# Minibinder variants against the PpiC domain of SurA

The binder covers a mixed surface on the PpiC domain of the chaperone SurA from Buchnera aphidicola subsp. Acyrthosiphon pisum. Two neighbouring tyrosines sit on a short helix, flanked by polar and charged residues. One nearby loop presents a valine and an isoleucine, and another presents a tryptophan.

Target sequence: VTEFYMQHCLIKPSVILTNTEAKKKIFNIYENIKKGIYTFDDAVKNLSDDYYSSNKKGDLGWISKESLGFDLNKKFLILDKNEISEPVKSNWGWHIFKILD

The starting design is a helical minibinder of 82 residues. It meets the target mainly through its first two helices and the loop that joins them.

Starting sequence: MSEEVRRILAVIDEIFGGYPFSPLRQLSDEELERMFREERDAVFRFLRRKLAQIKERLKTASGEERERLEKLAKAIEEILSQ

Predicted complex (target, then binder):
Amino acid sequence: VTEFYMQHCLIKPSVILTNTEAKKKIFNIYENIKKGIYTFDDAVKNLSDDYYSSNKKGDLGWISKESLGFDLNKKFLILDKNEISEPVKSNWGWHIFKILD
Amino acid sequence: MSEEVRRILAVIDEIFGGYPFSPLRQLSDEELERMFREERDAVFRFLRRKLAQIKERLKTASGEERERLEKLAKAIEEILSQ
Repeated sequence: VTEFYMQHCLIKPSVILTNTEAKKKIFNIYENIKKGIYTFDDAVKNLSDDYYSSNKKGDLGWISKESLGFDLNKKFLILDKNEISEPVKSNWGWHIFKILD
Repeated sequence: MSEEVRRILAVIDEIFGGYPFSPLRQLSDEELERMFREERDAVFRFLRRKLAQIKERLKTASGEERERLEKLAKAIEEILSQ
């Protein structure tokens, strides 16, 4: 079983942010990182809704391929090490992922 | 679990409708208490960001949405004032 060591920035739809607004926000974060306005680590610390990981660089630890589900596995297979993903929706919300190993 | 941690978890649950931690595990009561104690500044910074978002949304909210958001804002303010 292959595992990924992963980080994420999460924008989670909620009573204060609709799914459409969350999608717009995560795409804006993605573009800002690509433009160099701030780093992935900056976005995690200042913008991520996953407060458990936000002070740990978005660290999710080692995650098995079986735990990710079909759609996430497909997207992760094409990422290079340390590359950030395009925005990805999961059951938890909208993510930008980074795979470190 | 302390009353402060229970209040924090209740606010998070009301905002997100569930558990916003890592998708892979639930934390025990002991782990949650330790995290909130050791990372209290980070938790309060997160809550301040949510309060600011609630206040921004209140500028255009009405009806049940407004009442819900006002209740949430008050709950967060009470936590932060401790």

All structures and binding outcomes here are predicted by computation, and none is measured. Each step mutates the template, meaning the best binder so far, and is compared with it.

Step 1. L to S at position 24, in the binder's loop, ranks better. The leucine rests against target I63, whereas the serine has no lasting partner. Along helix 2, binder E39 and D41 gain hydrogen bonds to target N55, and binder R45 gains one to the backbone of target K45, although binder L27 leaves target Y52. The benefit may be indirect, with a smaller loop residue letting helix 2 settle against the polar surface. S24 enters the template.

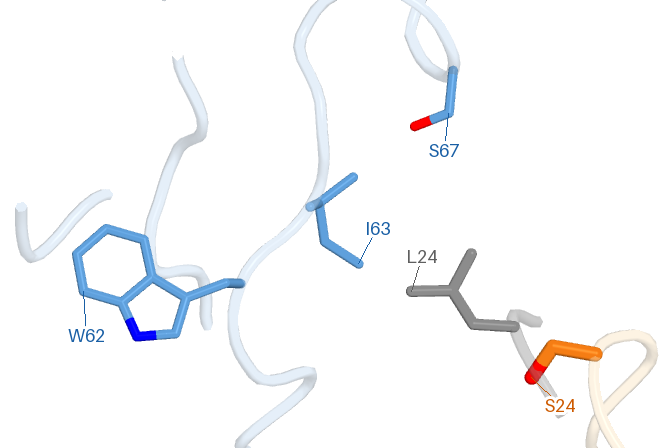
L to S at position 24, with the old side chain in gray, the new one in orange and target W62, I63 and S67 in blue. Here and below, any dashes link polar atoms that lie close in one sampled model; the text follows the consensus of the predictions, so the two can differ.

Step 2. P to Y at position 23, E to S at position 39 and K to W at position 50 together greatly reduce predicted binding. In the loop, the proline's contact with target W92 gives way to tyrosine contacts with target D50 and Y52. On helix 2, S39 keeps the hydrogen bond to target N55 but cannot form the salt bridge to target K56. Binder W50 still touches target I16 but gives up the salt bridge to target D49. Lost charge pairing is a plausible cost, though no mutation is tested separately. The template stays.

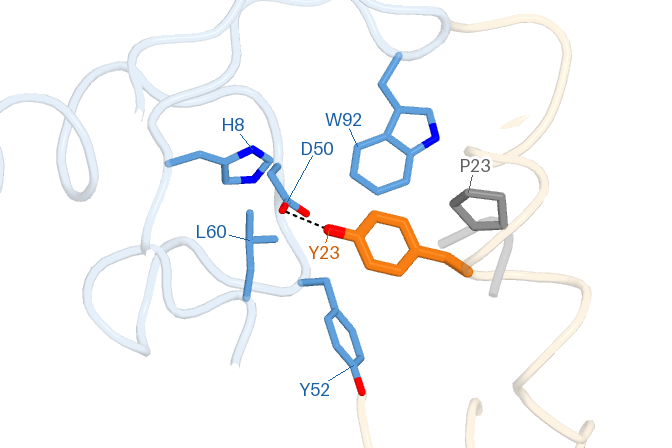
P to Y at position 23, with target H8, D50, Y52, L60 and W92.

Step 3. With M to W at position 35, on helix 2, predicted binding is about unchanged. Both side chains lie against target Y51 and Y52. The binder's loop picks up contacts with target N91 and W92, while binder F36 loses target Y51. There seems to be room for a large ring beside the tyrosines, but the added bulk brings no net advantage and is not kept.

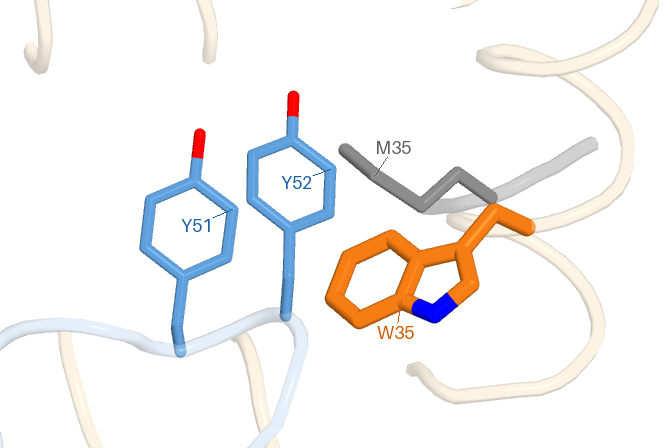
M to W at position 35, beside target Y51 and Y52.

Step 4. F to P at position 21 ranks about level with the template. This loop position exchanges contacts with target D50 and Y51 for a backbone hydrogen bond to target W92, and binder P20 gains one to target K12. Meanwhile, binder D41 and R45 lose their bonds to target N55 and K45, respectively. Proline restricts the backbone, and the gains from a reshaped loop may offset the losses. The template keeps F21.

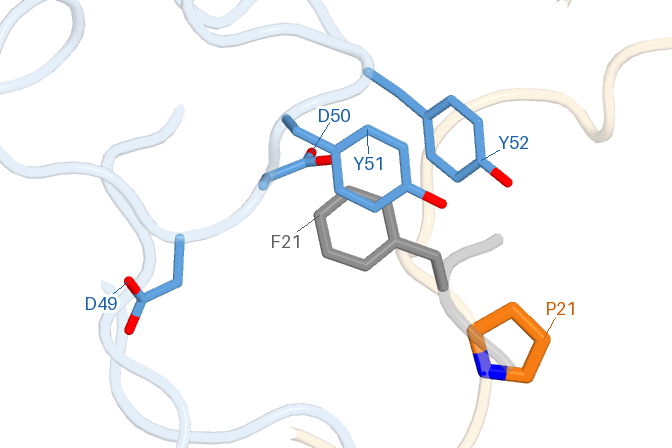
F to P at position 21, with target D49, D50, Y51 and Y52.

Step 5. F to Y at position 46, on helix 2, ranks worse. The ring still sits against target D49 and Y51, and now also forms a hydrogen bond to the backbone of that aspartate. However, binder E39 and D41 lose their bonds to target N55, and binder P23 leaves target W92. Accommodating the hydroxyl may shift the binder enough to cost more than the new bond returns. The mutation is dropped.

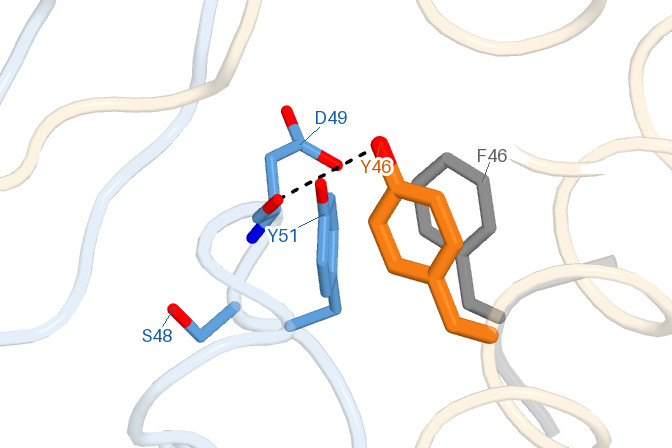
F to Y at position 46, with target S48, D49 and Y51.

Step 6. F to E at position 16, Y to P at position 19 and E to N at position 39 leave predicted binding about the same. On helix 1, the phenylalanine spans target K12, S14 and D49. The glutamate instead forms a salt bridge with that lysine while sitting near the aspartate's like charge. Binder P19 makes a backbone hydrogen bond to target K12, and binder N39 only grazes target N55 and K56. The salt bridge from position 39 is thus dispensable in this combination, perhaps because new bonds compensate. None of these mutations is retained.

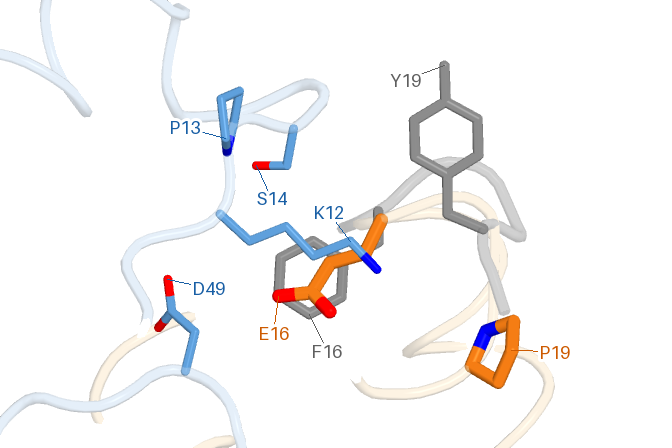
F to E at position 16 and Y to P at position 19, with target K12, P13, S14 and D49.

Step 7. E to Q at position 39, D to E at position 41 and R to E at position 45, all on helix 2, reduce predicted binding. Binder Q39 hydrogen-bonds to target Y51 and N55 but lacks the salt bridge to target K56. Neither new glutamate holds a steady contact, so both positions lose target N55, and position 45 also loses the backbone of target K45. A glutamate side chain cannot replace arginine as a hydrogen-bond donor, which may explain part of the decline. The template is unaltered.

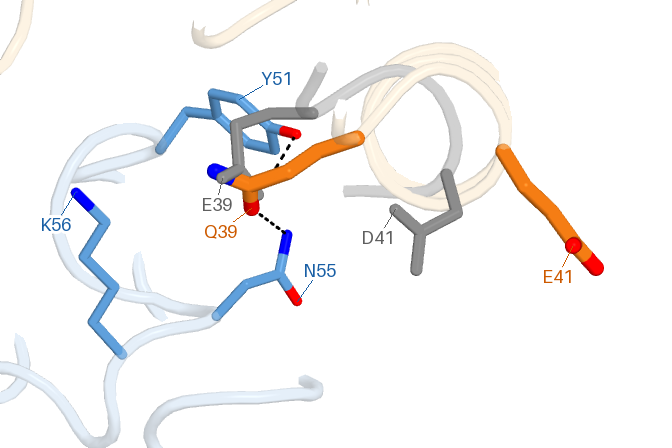
E to Q at position 39 and D to E at position 41, with target Y51, N55 and K56.

Step 8. I to Y at position 12, on helix 1, ranks far worse. The isoleucine fits against target Y51, while the larger tyrosine hardly meets it. Hydrogen bonds from helix 2 to target N55 and K45 also disappear. The ring probably cannot occupy the space that suits a compact, branched side chain, and the disturbance appears to spread across the interface. I12 stays.

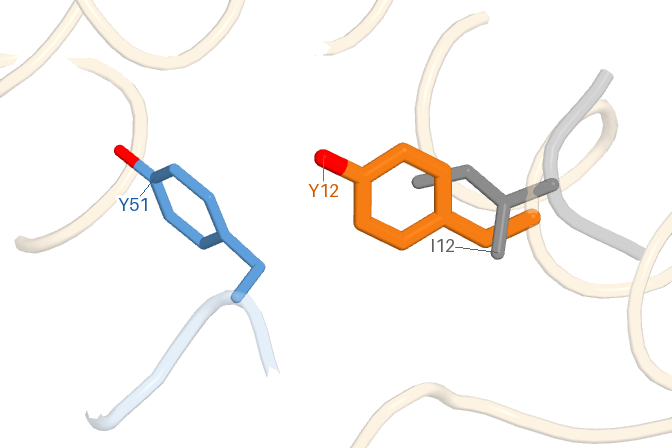
I to Y at position 12, beside target Y51.

Step 9. After F to Q at position 16, R to K at position 45 and R to K at position 68, predicted binding is reduced. Binder Q16 keeps target K12 but loses target S14 and D49. The lysine at binder position 45 bonds to target N46 in place of target K45 and N55. On helix 3, K68 scarcely reaches target V15. Lysine preserves charge but lacks arginine's reach and its several donor groups, which may matter, although the lost phenylalanine could also contribute. The set is discarded.

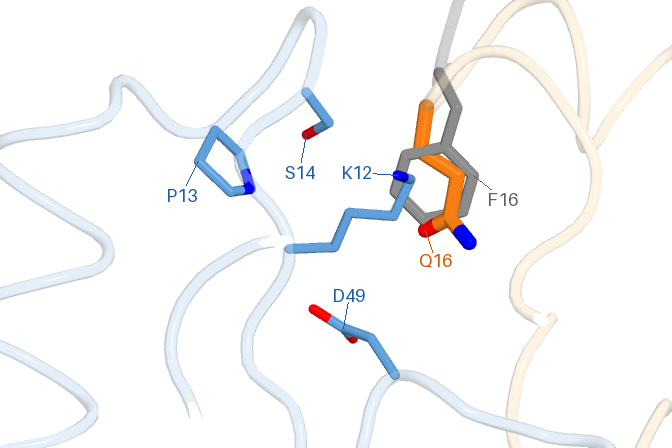
F to Q at position 16, with target K12, P13, S14 and D49.

Step 10. The combination of A to L at position 42, K to R at position 50 and R to I at position 68 ranks far worse. In the template, A42 on helix 2 lies at the edge of contact with target Y51, S54 and N55. Binder K50 pairs with target D49 and touches target I16, and binder R68 leans on target V15. The variant cannot be placed reliably on the target, so there are no new contacts to explain the result. The template stands.

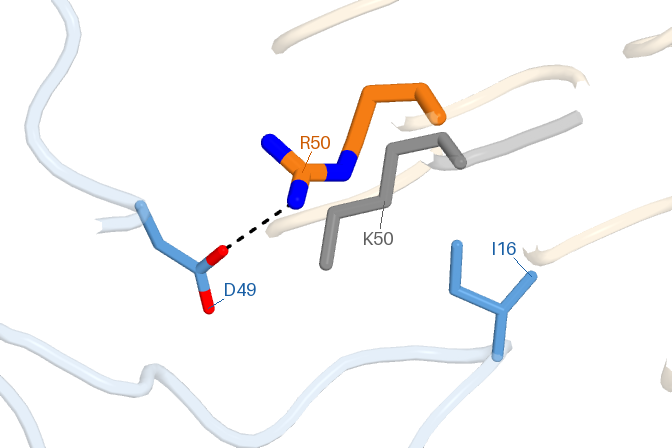
K to R at position 50, with target I16 and D49.

Step 11. I to L at position 15, on helix 1, improves predicted binding. The backbone-to-backbone hydrogen bond with target V15 persists, and the leucine adds a contact with target I16, which binder K50 no longer touches. Leucine and isoleucine are the same size but branch differently, so the gain probably reflects a closer fit to this nonpolar target loop. L15 joins S24 in the template.

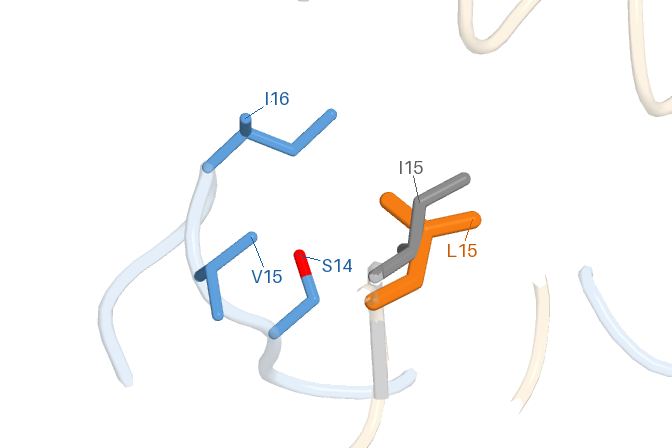
I to L at position 15, with target S14, V15 and I16.

Step 12. F to W at position 36, on helix 2, ranks slightly worse. Either ring contacts target Y51. The binder's loop gains some contacts, but binder V43 loses target Y51 and binder E39 loses its salt bridge to target K56. The wider indole may nudge this stretch of helix out of place. F36 is retained.

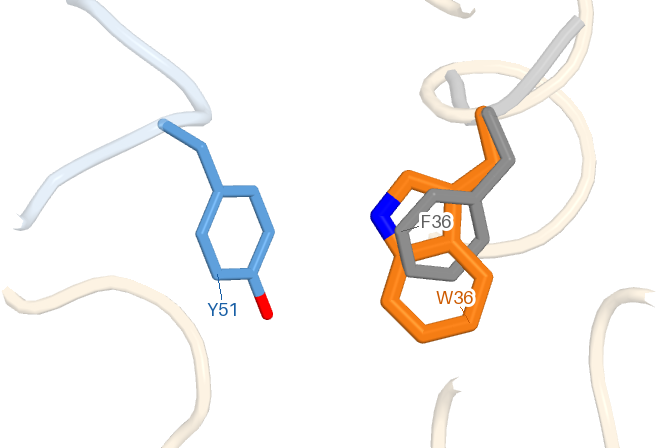
F to W at position 36, beside target Y51.

Step 13. R to I at position 45 sharply reduces predicted binding. From helix 2, the arginine lies along target K45 and hydrogen-bonds to its backbone and to target N55. Isoleucine, short and nonpolar, finds no stable partner. The links from binder E39 to target K56 and from binder D41 to target N55 go as well. This single mutation suggests that the arginine anchors the polar patch, consistent with the combined changes in steps 7 and 9. R45 stays.

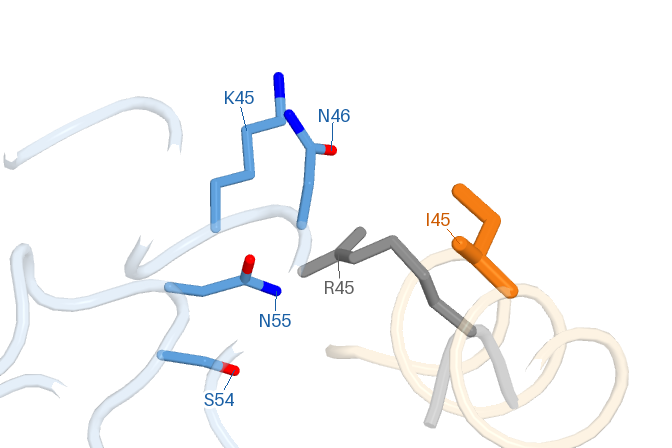
R to I at position 45, with target K45, N46, S54 and N55.

Step 14. F to R at position 46, Q to E at position 53 and L to I at position 69 rank far worse together. Binder R46 still touches target Y51 but leaves target D49, bonding instead to target S54, N55 and the K45 backbone. Further along helix 2, E53 trades target I16 for a salt bridge to target K25, while I69 on helix 3 reaches target I16. Binder F36, E39 and D41 all lose contacts. Given step 5, a charge in place of the phenyl ring is a likely cause, though it is not isolated here. Nothing is carried forward.

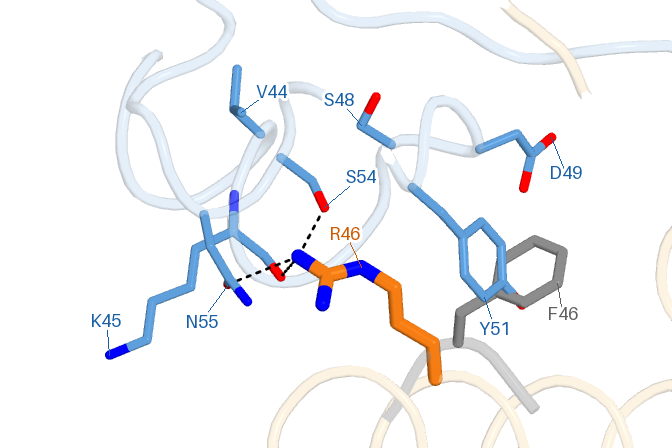
F to R at position 46, with target K45, D49, Y51, S54 and N55.

Step 15. With F to P at position 21, M to F at position 35 and Q to E at position 53, predicted binding is improved. Binder P21 only brushes target W92, losing a backbone hydrogen bond, and binder F35 keeps the methionine's contacts with target Y51 and Y52. Binder E53 again leaves target I16 to pair with target K25. Elsewhere, binder L15, F16 and Y19 gain target S14, D49 and P13, respectively. The salt bridge and an aromatic ring against the tyrosines could both help. The proline alone is neutral on the earlier template, but credit cannot be assigned here. All three enter the template.

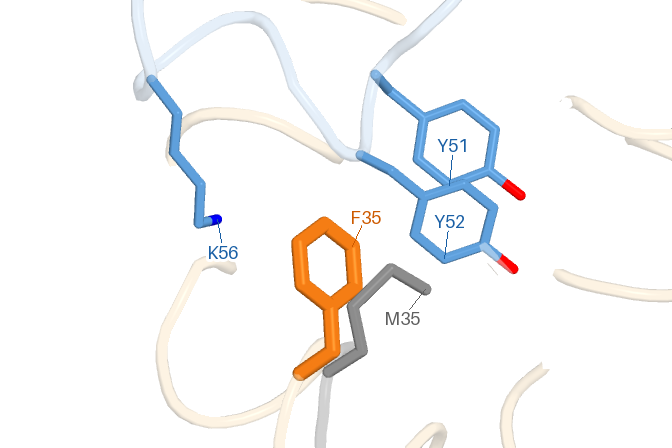
M to F at position 35, with target Y51, Y52 and K56.

Step 16. R to V at position 49, on helix 2, ranks worse. The arginine donates hydrogen bonds to the backbone of target N46, L47 and S48 and forms a salt bridge with target D49. Valine can do neither and only skims target K25 and N46. Removing a positive charge near target K25 apparently does not make up for the lost network. R49 remains.

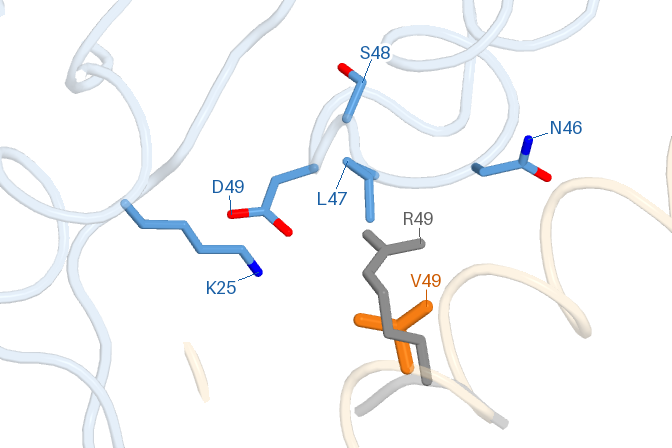
R to V at position 49, with target K25, N46, L47, S48 and D49.

Step 17. Y to V at position 19, in the loop, leaves predicted binding essentially unchanged. The tyrosine touches target P13, N91 and W92, whereas valine makes only glancing contact. Binder S22 gains a backbone hydrogen bond to target W92 and binder P23 meets target H95, while binder L15 and E39 lose contacts. The loop may compensate by rearranging, though the contacts do not fully explain the even result. The template keeps Y19.

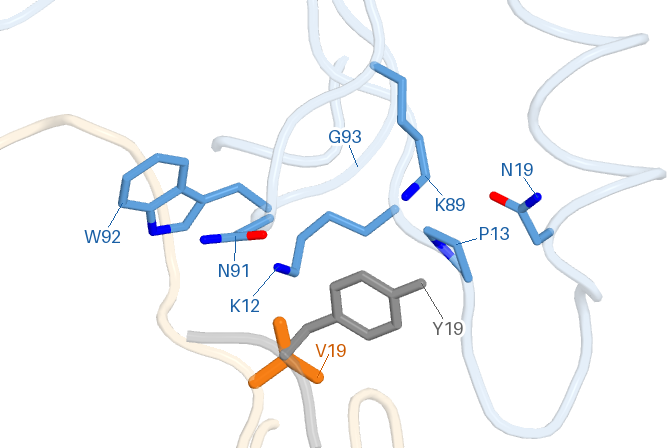
Y to V at position 19, with target K12, P13, N91 and W92.

The best design overall is the template from step 15, which ranks far better than the start and has a confidently predicted interface. It carries I to L at position 15, F to P at position 21, L to S at position 24, M to F at position 35 and Q to E at position 53.

Final sequence: MSEEVRRILAVIDELFGGYPPSPSRQLSDEELERFFREERDAVFRFLRRKLAEIKERLKTASGEERERLEKLAKAIEEILSQ

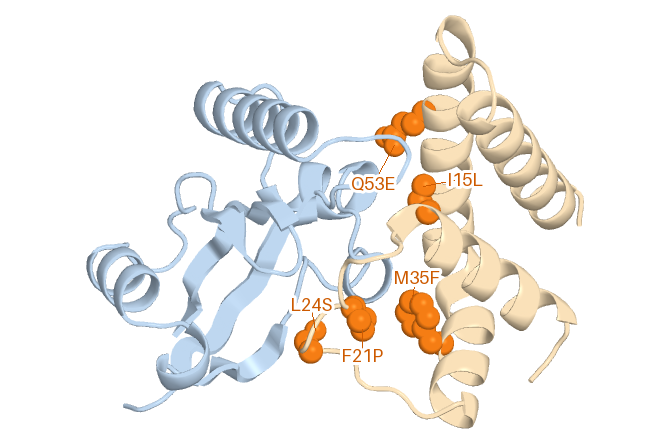
The whole final complex, with the target in pale blue, the binder in pale orange and the side chains that differ from the start as orange spheres.

For this target, the predictions favor a closely fitted nonpolar cluster around target Y51 and Y52, built from isoleucine at binder position 12 and phenylalanines at 35, 36 and 46. Position 35 accepts several hydrophobic side chains. Leucine at binder position 15 suits the target loop around I16.

Along helix 2, they favor arginines at 45 and 49, which are long enough to donate hydrogen bonds to the target backbone from K45 to S48. Binder E39, K50 and E53 complement target K56, D49 and K25, although none of these positions is tested alone. The binder's loop is more permissive at 19 and 21, and serine ranks above leucine at 24.

The predictions argue against tyrosine at binder position 12, added polarity at 46, short nonpolar replacements for the arginines at 45 and 49 and, more mildly, tryptophan at 36.